Single and paired replacements in an 87-residue minibinder against a Priestia megaterium hydrolase

The target is an SGNH/GDSL hydrolase family protein from Priestia megaterium, and the stretch used here may be one domain of it.

Target sequence: MSSIPKIPEYKYICFMGDSFTNSDNILFIPKTDAYPYQVQLLVGGKCRARNFGVHGETTSQMLARFSSMTKRGIPTVASIYGATNDARQTIADTITQANLESMIDQSKAAGVSRIILCNIHTTTSPDDNTKYASKRTLIKNIAANKNVVFCDFSTVSLVAADYQSDGYHLKASGLKKLADKFKSVLDAQGWTSVLKG

Starting binder sequence: MSEAEREALEYEAESLEDQLLIYGGRDPDIEDRALERLFELAPSVDDIEARQAVLAILIRFYEDLAARGANVDKARSVARRIQEIID

Predicted starting complex, target first:
Amino acid sequence: MSSIPKIPEYKYICFMGDSFTNSDNILFIPKTDAYPYQVQLLVGGKCRARNFGVHGETTSQMLARFSSMTKRGIPTVASIYGATNDARQTIADTITQANLESMIDQSKAAGVSRIILCNIHTTTSPDDNTKYASKRTLIKNIAANKNVVFCDFSTVSLVAADYQSDGYHLKASGLKKLADKFKSVLDAQGWTSVLKG
Amino acid sequence: MSEAEREALEYEAESLEDQLLIYGGRDPDIEDRALERLFELAPSVDDIEARQAVLAILIRFYEDLAARGANVDKARSVARRIQEIID
């Protein structure tokens, strides 16, 4: 009977999210263009991104599977980016809030000490951006109230060329801009050196 | 195998494990495709550390599958296939 081999001692960032995190089933976004992988490249060293994004998910669906993110160990950093589908489906802010707070609480209970809550980036649709406004305020308030790091993707300057033809999903250039913003947040916290190992 | 080749293999294998963690028990087509890719990778890897990393992922998935209890025949098949790679 062989022993289970020892996993290399990487420093993991686990990214919980929806389609803006996941690229596994979107024909025009290779996995290496996804912003989690781009963050791994920007940090370098022993940093490894684990991508838990799922296309189309609401915060309720993300919460239902959230424990999978810590099942293989406690990540050095956990990141949560969701709620665009909540907004598009007109899910009440109170439901979104409870779900995001529960994910943060589960991360803390599992022993994750470094948590980033991400805000919703812009789209080309004024109607979508209107629907996102209350979610963006909610997310900012949750990060403050739960004392977790806030990554405000709404401040990223996305231009038309950064979007796919649907005006909603991002091309590699837009995803890289999200990764740059995320990396700057890691830098500001001094977490880049911890992840680099 | 080069360090770059090892890192790429480990990234693919870890990405497949993430899909199994996400979709296991929820989407049998994605589960089966991820499993089959892992079973392709393990015997084809000459580097002992990289091969053992893929095997570890398969063993952990087997433990999850067995714990579900919903498909005993699949759990036995996965266990047998893992053993064949070890042998």

Every structure and every outcome below is a structure prediction model's opinion of the interface; nothing here was measured in a lab.

Step 1 is the replacement p.Ala56Leu, in helix 3 of the binder. It is predicted to be harmless, about level with the starting design, which stays the running best. Ala56 sits against the target's Pro5. Leu56 keeps that contact and adds the target's Ile7, while the binder's Ile22 loses its packing on the target's Val54. A larger apolar side chain is probably tolerated here because its neighbors are apolar too, but the extra contact brings no predicted gain.

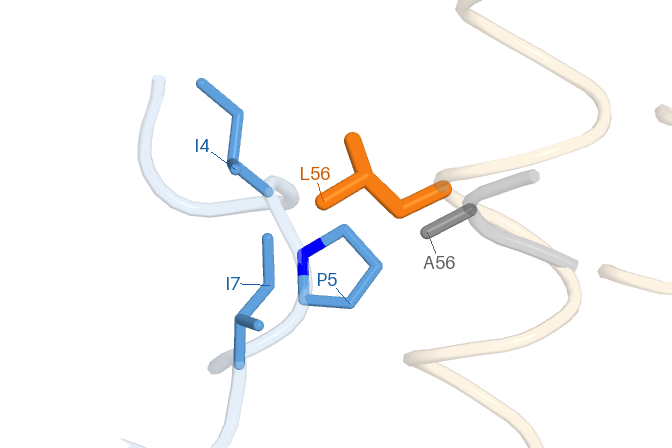
Close-up of p.Ala56Leu, with the old side chain in gray, the new one in orange and the target's Ile4, Pro5 and Ile7 in blue. Each close-up shows one of several predicted models, with close polar atoms joined by dashes; the discussion ignores those that don't recur across predictions.

Step 2 is p.Asp64Gln, also in helix 3. The variant is inferior by the score, and by a large margin, so the starting design remains the running best. Asp64 forms salt bridges with the target's Lys71 and Arg72. For Gln64 the model doesn't settle on a reliable placement, so there are no new contacts to read. The likely reason is charge: Gln is similar in character but neutral, so it can't form a salt bridge with either basic residue.

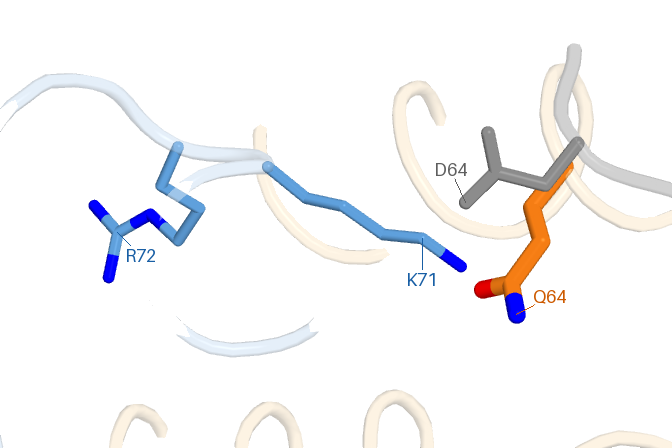
Close-up of p.Asp64Gln with the target's Lys71 and Arg72.

Step 3 is p.Glu7Asp, near the start of helix 1. It comes out about even in the prediction, and the running best is unchanged. Glu7 makes a salt bridge with the target's Arg48, and so does Asp7. Asp is one carbon shorter but carries the same negative charge, which is probably what counts at this position.

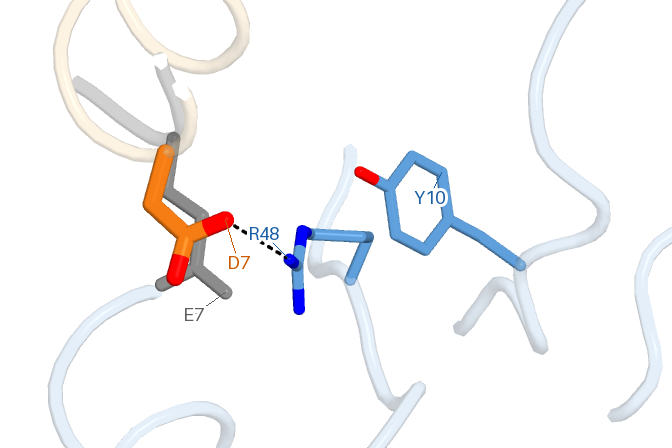
Close-up of p.Glu7Asp with the target's Tyr10 and Arg48.

Step 4 is p.Asp18Ser, in the middle of helix 1. It is expected to be a stronger binder than the starting design and becomes the new running best. Asp18 has a salt bridge with the target's Arg50, and its side chain hydrogen-bonds to the backbone of the target's Asn51. Ser18 gives up the salt bridge, keeps the hydrogen bond and packs on the target's Phe52. The whole pose shifts as well: the binder's Glu10 gains a salt bridge with the target's Arg48, while Glu17 loses one with Arg50. A small, neutral, polar side chain may suit this spot between a backbone and an aromatic ring better than a charged one, though the shift makes that hard to separate from the changes around it.

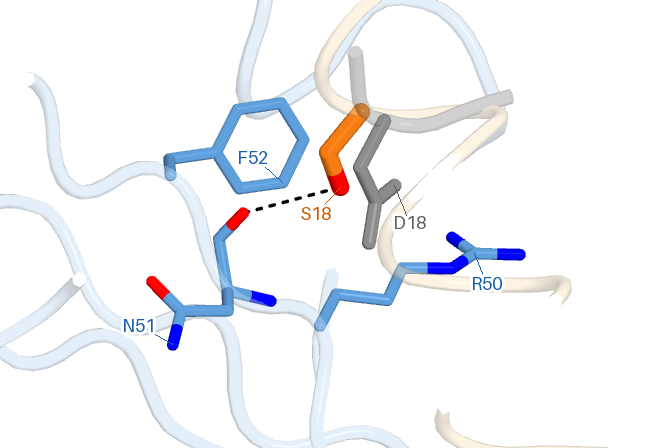
Close-up of p.Asp18Ser with the target's Arg50, Asn51 and Phe52.

Step 5 is the pair p.Ser18Asp/p.Ile59Ala, one residue in helix 1 and one in helix 3. The pair comes out behind in the prediction, so Ser18 and Ile59 are kept. Asp18 recovers the salt bridge with the target's Arg50 but no longer bonds to the Asn51 backbone. Ile59 packs on the target's Met1, Ile4 and Pro5, whereas Ala59 only grazes Met1. Since step 4 compares Asp18 with Ser18 alone, the return to Asp is enough to expect a loss. Whether the smaller Ala59 adds to it can't be told from this pair.

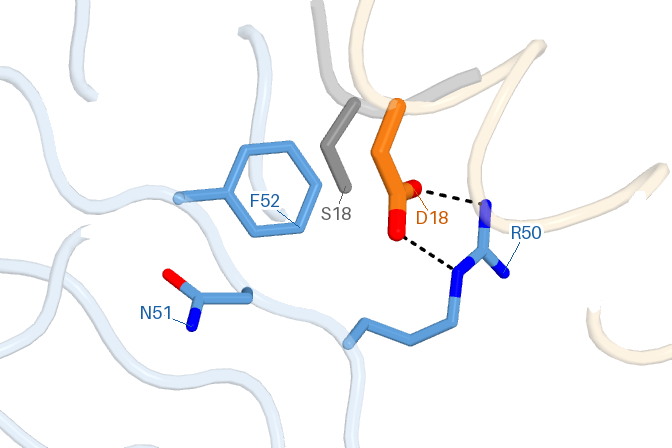
Close-up of p.Ser18Asp with the target's Arg50, Asn51 and Phe52.

Step 6 is another pair, p.Ser18Leu/p.Ile30Leu, in helices 1 and 2. It is predicted to be very harmful, and the running best stands. Leu18 lies against the target's Arg50, Asn51 and Phe52, but the hydrogen bond to the Asn51 backbone is gone. Ile30 has only a slight contact with the target's Ile26, and Leu30 has no lasting one. The pose moves too, and the binder's Glu10 loses its salt bridge with the target's Arg48. Leu has no side-chain group that can hydrogen-bond, which may be part of the problem at position 18, but the two replacements were not tested apart.

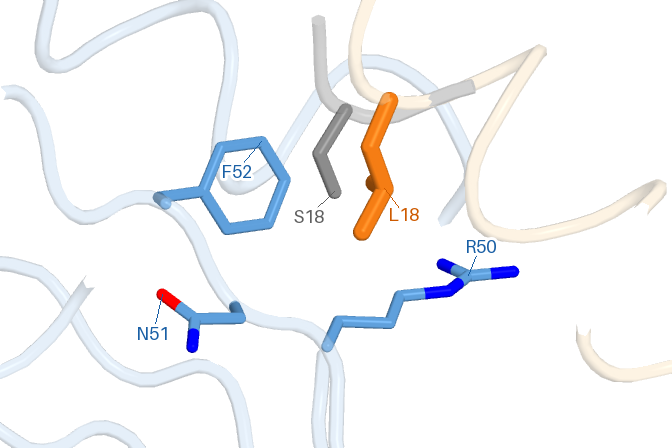
Close-up of p.Ser18Leu with the target's Arg50, Asn51 and Phe52.

Step 7 is p.Glu14Lys, in helix 1. By the score this variant is far inferior, and Glu14 stays. Glu14 hydrogen-bonds to the target's Tyr12 and forms a salt bridge with the target's Arg50. Lys14 still packs on both residues, but the hydrogen bond is lost and a positive charge now sits close to the positive Arg50. Swapping attraction for repulsion is the simplest explanation.

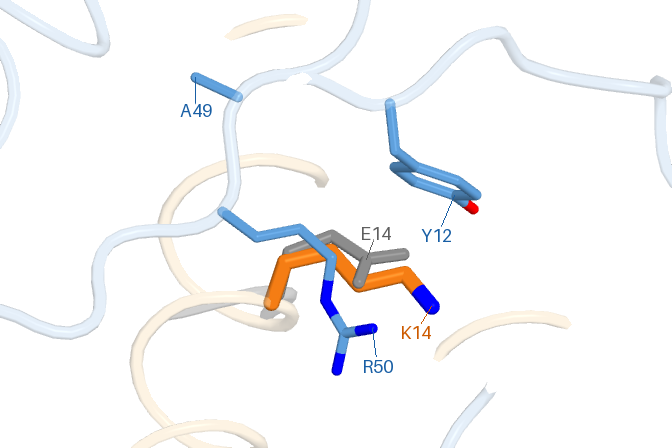
Close-up of p.Glu14Lys with the target's Tyr12, Ala49 and Arg50.

Step 8 is the pair p.Tyr11Ala/p.Gln52Met, in helices 1 and 3. Its predicted effect is neutral, and the running best carries on without it. Tyr11 packs on the target's Tyr37, Ala49 and Asn51 and hydrogen-bonds to Asn51. Ala11 loses that bond and touches the target's Lys31, Thr32 and Tyr37 instead. Position 52 rests on the target's Pro5 before and after. The pose shifts, and the binder's Glu7 picks up new contacts with the target's Tyr37 and Leu41. One replacement may be offsetting the other, or both may be tolerated; the pair doesn't say which.

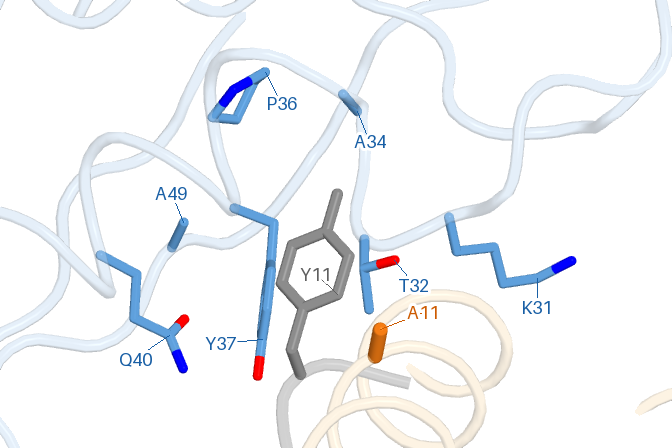
Close-up of p.Tyr11Ala with the target's Lys31, Thr32, Ala34, Pro36, Tyr37, Gln40 and Ala49.

Step 9 is p.Tyr11Met, at the same helix 1 position but on its own. It is expected to be a much weaker binder, so Tyr11 remains. Met11 packs on the target's Thr32 and Tyr37, and the contacts with Ala49 and Asn51 disappear, including the hydrogen bond. The pose shifts, and the binder's Ser18 loses its packing on the target's Phe52. Those losses look like a reason until step 8 is recalled: Ala11 loses the same Tyr11 contacts without a predicted penalty, albeit beside Met52. The contacts at position 11 therefore don't fully explain this result.

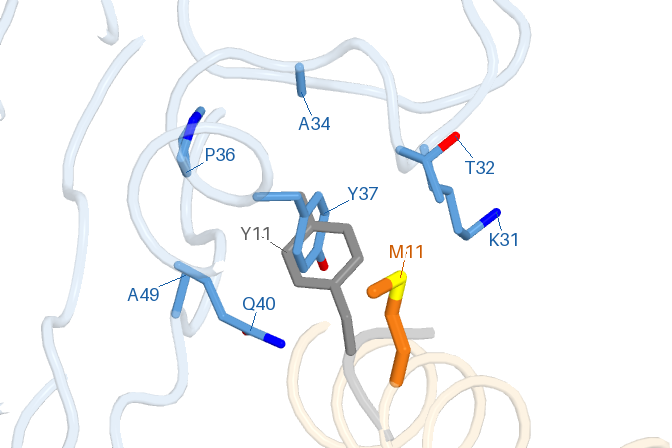
Close-up of p.Tyr11Met with the target's Lys31, Thr32, Ala34, Pro36, Tyr37, Gln40 and Ala49.

Step 10 is p.Tyr23Phe, toward the end of helix 1. This variant is superior by the score and becomes the running best, now carrying Ser18 and Phe23. Tyr23 packs on the target's Ile26 and Val54, while Phe23 keeps only Val54. Elsewhere, the binder's Tyr11 gains the target's Pro36, and Ile59 and Arg60 lose contact with the target's Ile4. The contact list gets no richer, so it doesn't account for the gain. One possible reason is polarity: Phe is Tyr without the hydroxyl, and these target neighbors are apolar.

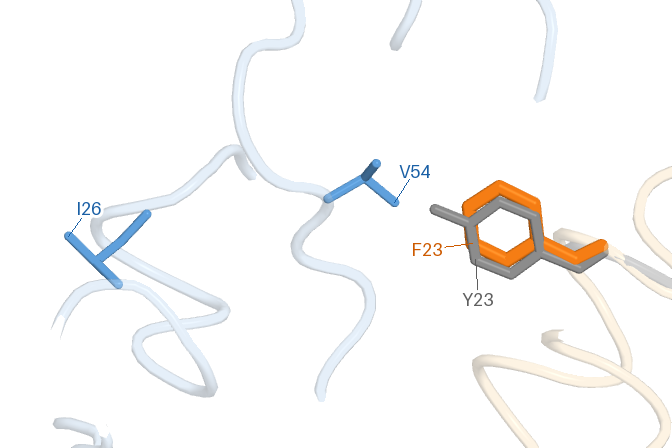
Close-up of p.Tyr23Phe with the target's Ile26 and Val54.

Step 11 is p.Glu12His, in helix 1. The prediction puts it far behind, and Glu12 is retained. Glu12 lies against the target's Lys31. With His12 the model offers no placement it trusts, so the new contacts can't be described. Glu has a negative charge to set against the positive Lys31 and His does not, which is a plausible cause.

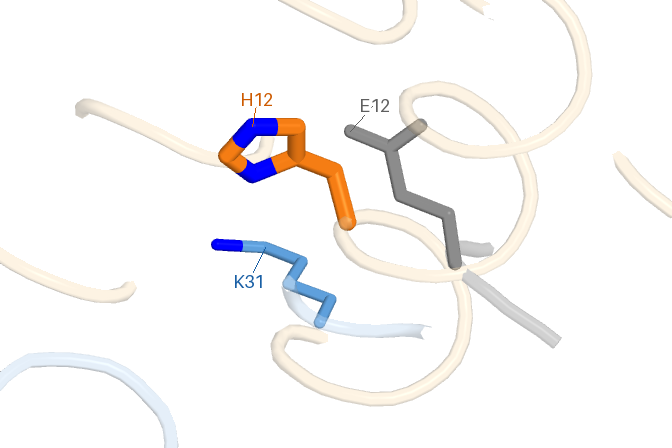
Close-up of p.Glu12His, with the variant laid onto the earlier design's pose, and the target's Lys31.

Step 12 is the pair p.Glu14His/p.Glu84Ala, in helices 1 and 4. Together they are predicted to be helpful, and both go into the new running best. Glu14 has a hydrogen bond to the target's Tyr12 and a salt bridge with the target's Arg50. His14 gives up the salt bridge, keeps the hydrogen bond and packs on the target's Tyr10, Tyr12, Arg48 and Arg50. Position 84 has no lasting contact with the target in either form. An aromatic ring that can also hydrogen-bond plausibly suits a site lined with tyrosines, but the pair was not split, so His14 can't be given sole credit.

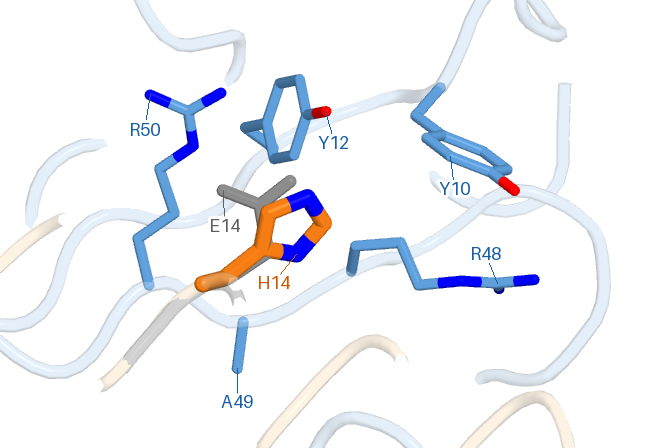
Close-up of p.Glu14His with the target's Tyr10, Tyr12, Arg48, Ala49 and Arg50.

Step 13 is p.Phe61Gln, in helix 3. It scores about the same as the running best, which is left as it is. Phe61 has only marginal contact with the target's Arg72, and Gln61 has no more than that. With so little interface at stake, even a change from aromatic to polar would be expected to matter little to binding.

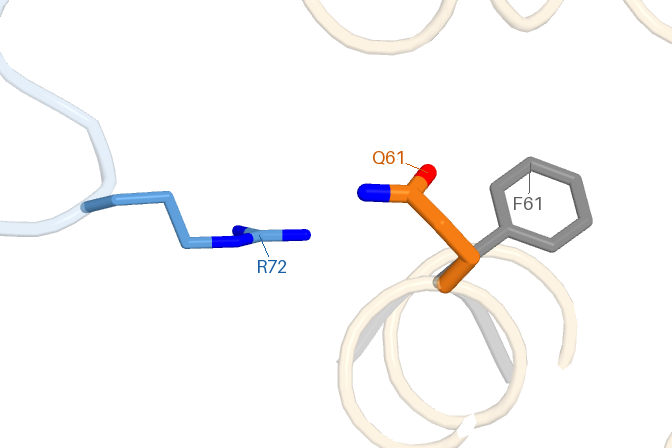
Close-up of p.Phe61Gln with the target's Arg72.

Step 14 is p.Leu21Phe, in helix 1. It is predicted to be strongly harmful, and Leu21 is kept. Both Leu21 and Phe21 pack on the target's Phe52, Lys71 and Arg72, so the direct contacts look unchanged. What goes missing is elsewhere: the salt bridge from the binder's Glu12 to the target's Lys31, and the hydrogen bond from the backbone of the binder's Arg60 to the target's Arg72. The larger ring may fit less comfortably in this space, but the contacts alone don't show it.

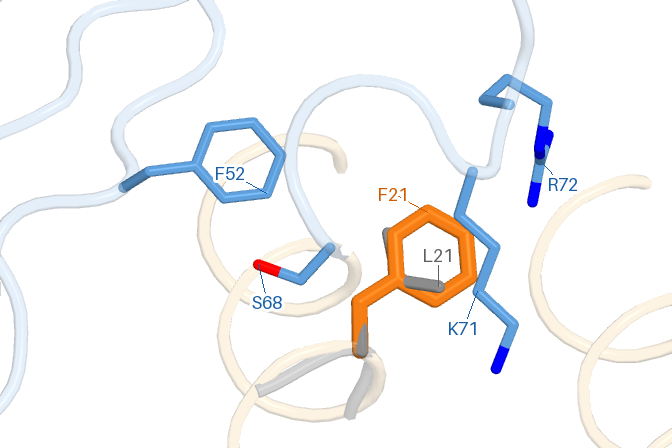
Close-up of p.Leu21Phe with the target's Phe52, Ser68, Lys71 and Arg72.

Step 15 is p.Arg80Leu, in helix 4. There is no real difference in the prediction, and the running best holds. Neither Arg80 nor Leu80 has a lasting contact with the target. The hydrogen bond from the backbone of Arg60 to the target's Arg72 drops out, with no visible cost. Being away from the interface probably explains the neutral result.

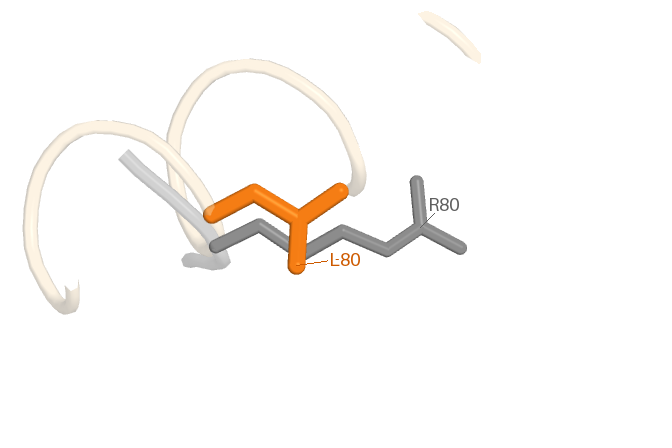
Close-up of p.Arg80Leu, where no target residue is close enough to be drawn.

Step 16 is p.Asp87His, at the binder's last residue, in a loop. It too comes out level by the score, and Asp87 stays. Neither side chain has a lasting contact with the target. The binder's Glu10 loses its packing on the target's Tyr10, again without a predicted penalty. Distance from the target is the likely reason.

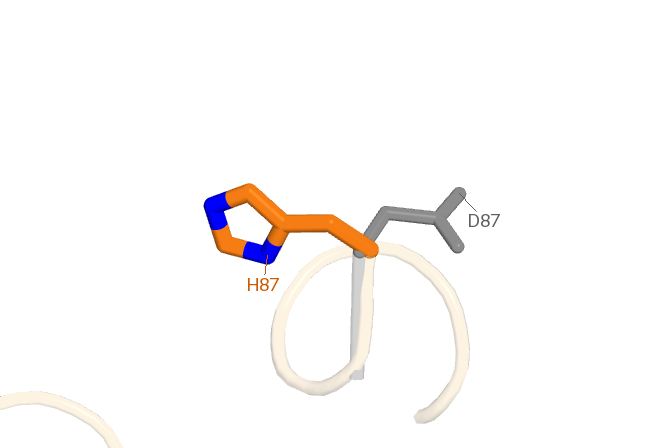
Close-up of p.Asp87His, where no target residue is close enough to be drawn.

The overall best is therefore the design from step 12, which carries p.Glu14His/p.Asp18Ser/p.Tyr23Phe/p.Glu84Ala and is predicted to be far better than the starting design.

Final binder sequence: MSEAEREALEYEAHSLESQLLIFGGRDPDIEDRALERLFELAPSVDDIEARQAVLAILIRFYEDLAARGANVDKARSVARRIQAIID

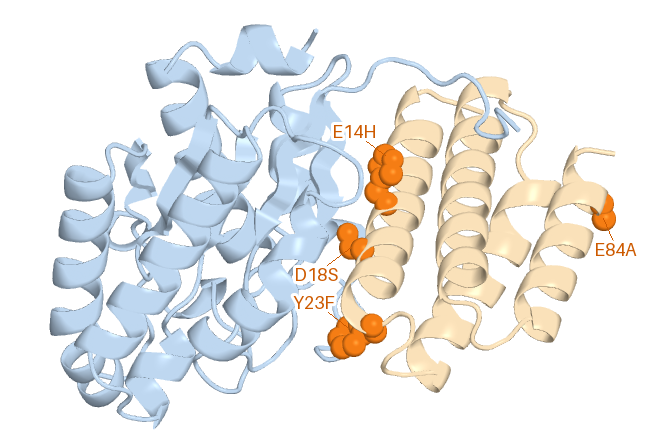
The whole final complex, with the target in pale blue, the binder in pale orange and the side chains that differ from the start as orange spheres.

What this target seems to want is a helix 1 that matches a basic, partly aromatic surface, with helix 3 supporting it. The predictions favor acidic side chains opposite the target's basic residues: Glu or Asp at position 7 facing Arg48, Glu12 facing Lys31, and Asp64 facing Lys71 and Arg72. They disfavor His at 12 and Gln at 64. A negative charge is not the answer everywhere, though. At position 18 they favor small, polar Ser over both Asp and Leu, with the Leu result clouded by its partner. At position 14 they favor His, provisionally, since it arrived with Ala84, and they speak clearly against Lys beside Arg50.

For the apolar part, the predictions favor Leu over Phe at position 21, near the target's Phe52, and Phe over Tyr at 23, near Val54. At position 11, Tyr is the safe choice and Met alone is disfavored, while Ala is tolerated at least alongside Met52. Ile59 is worth keeping for its contacts with Ile4 and Pro5, though its own contribution was never isolated. Positions 56, 61, 80 and 87 accept the replacements tried, so they are reasonable places to adjust other properties.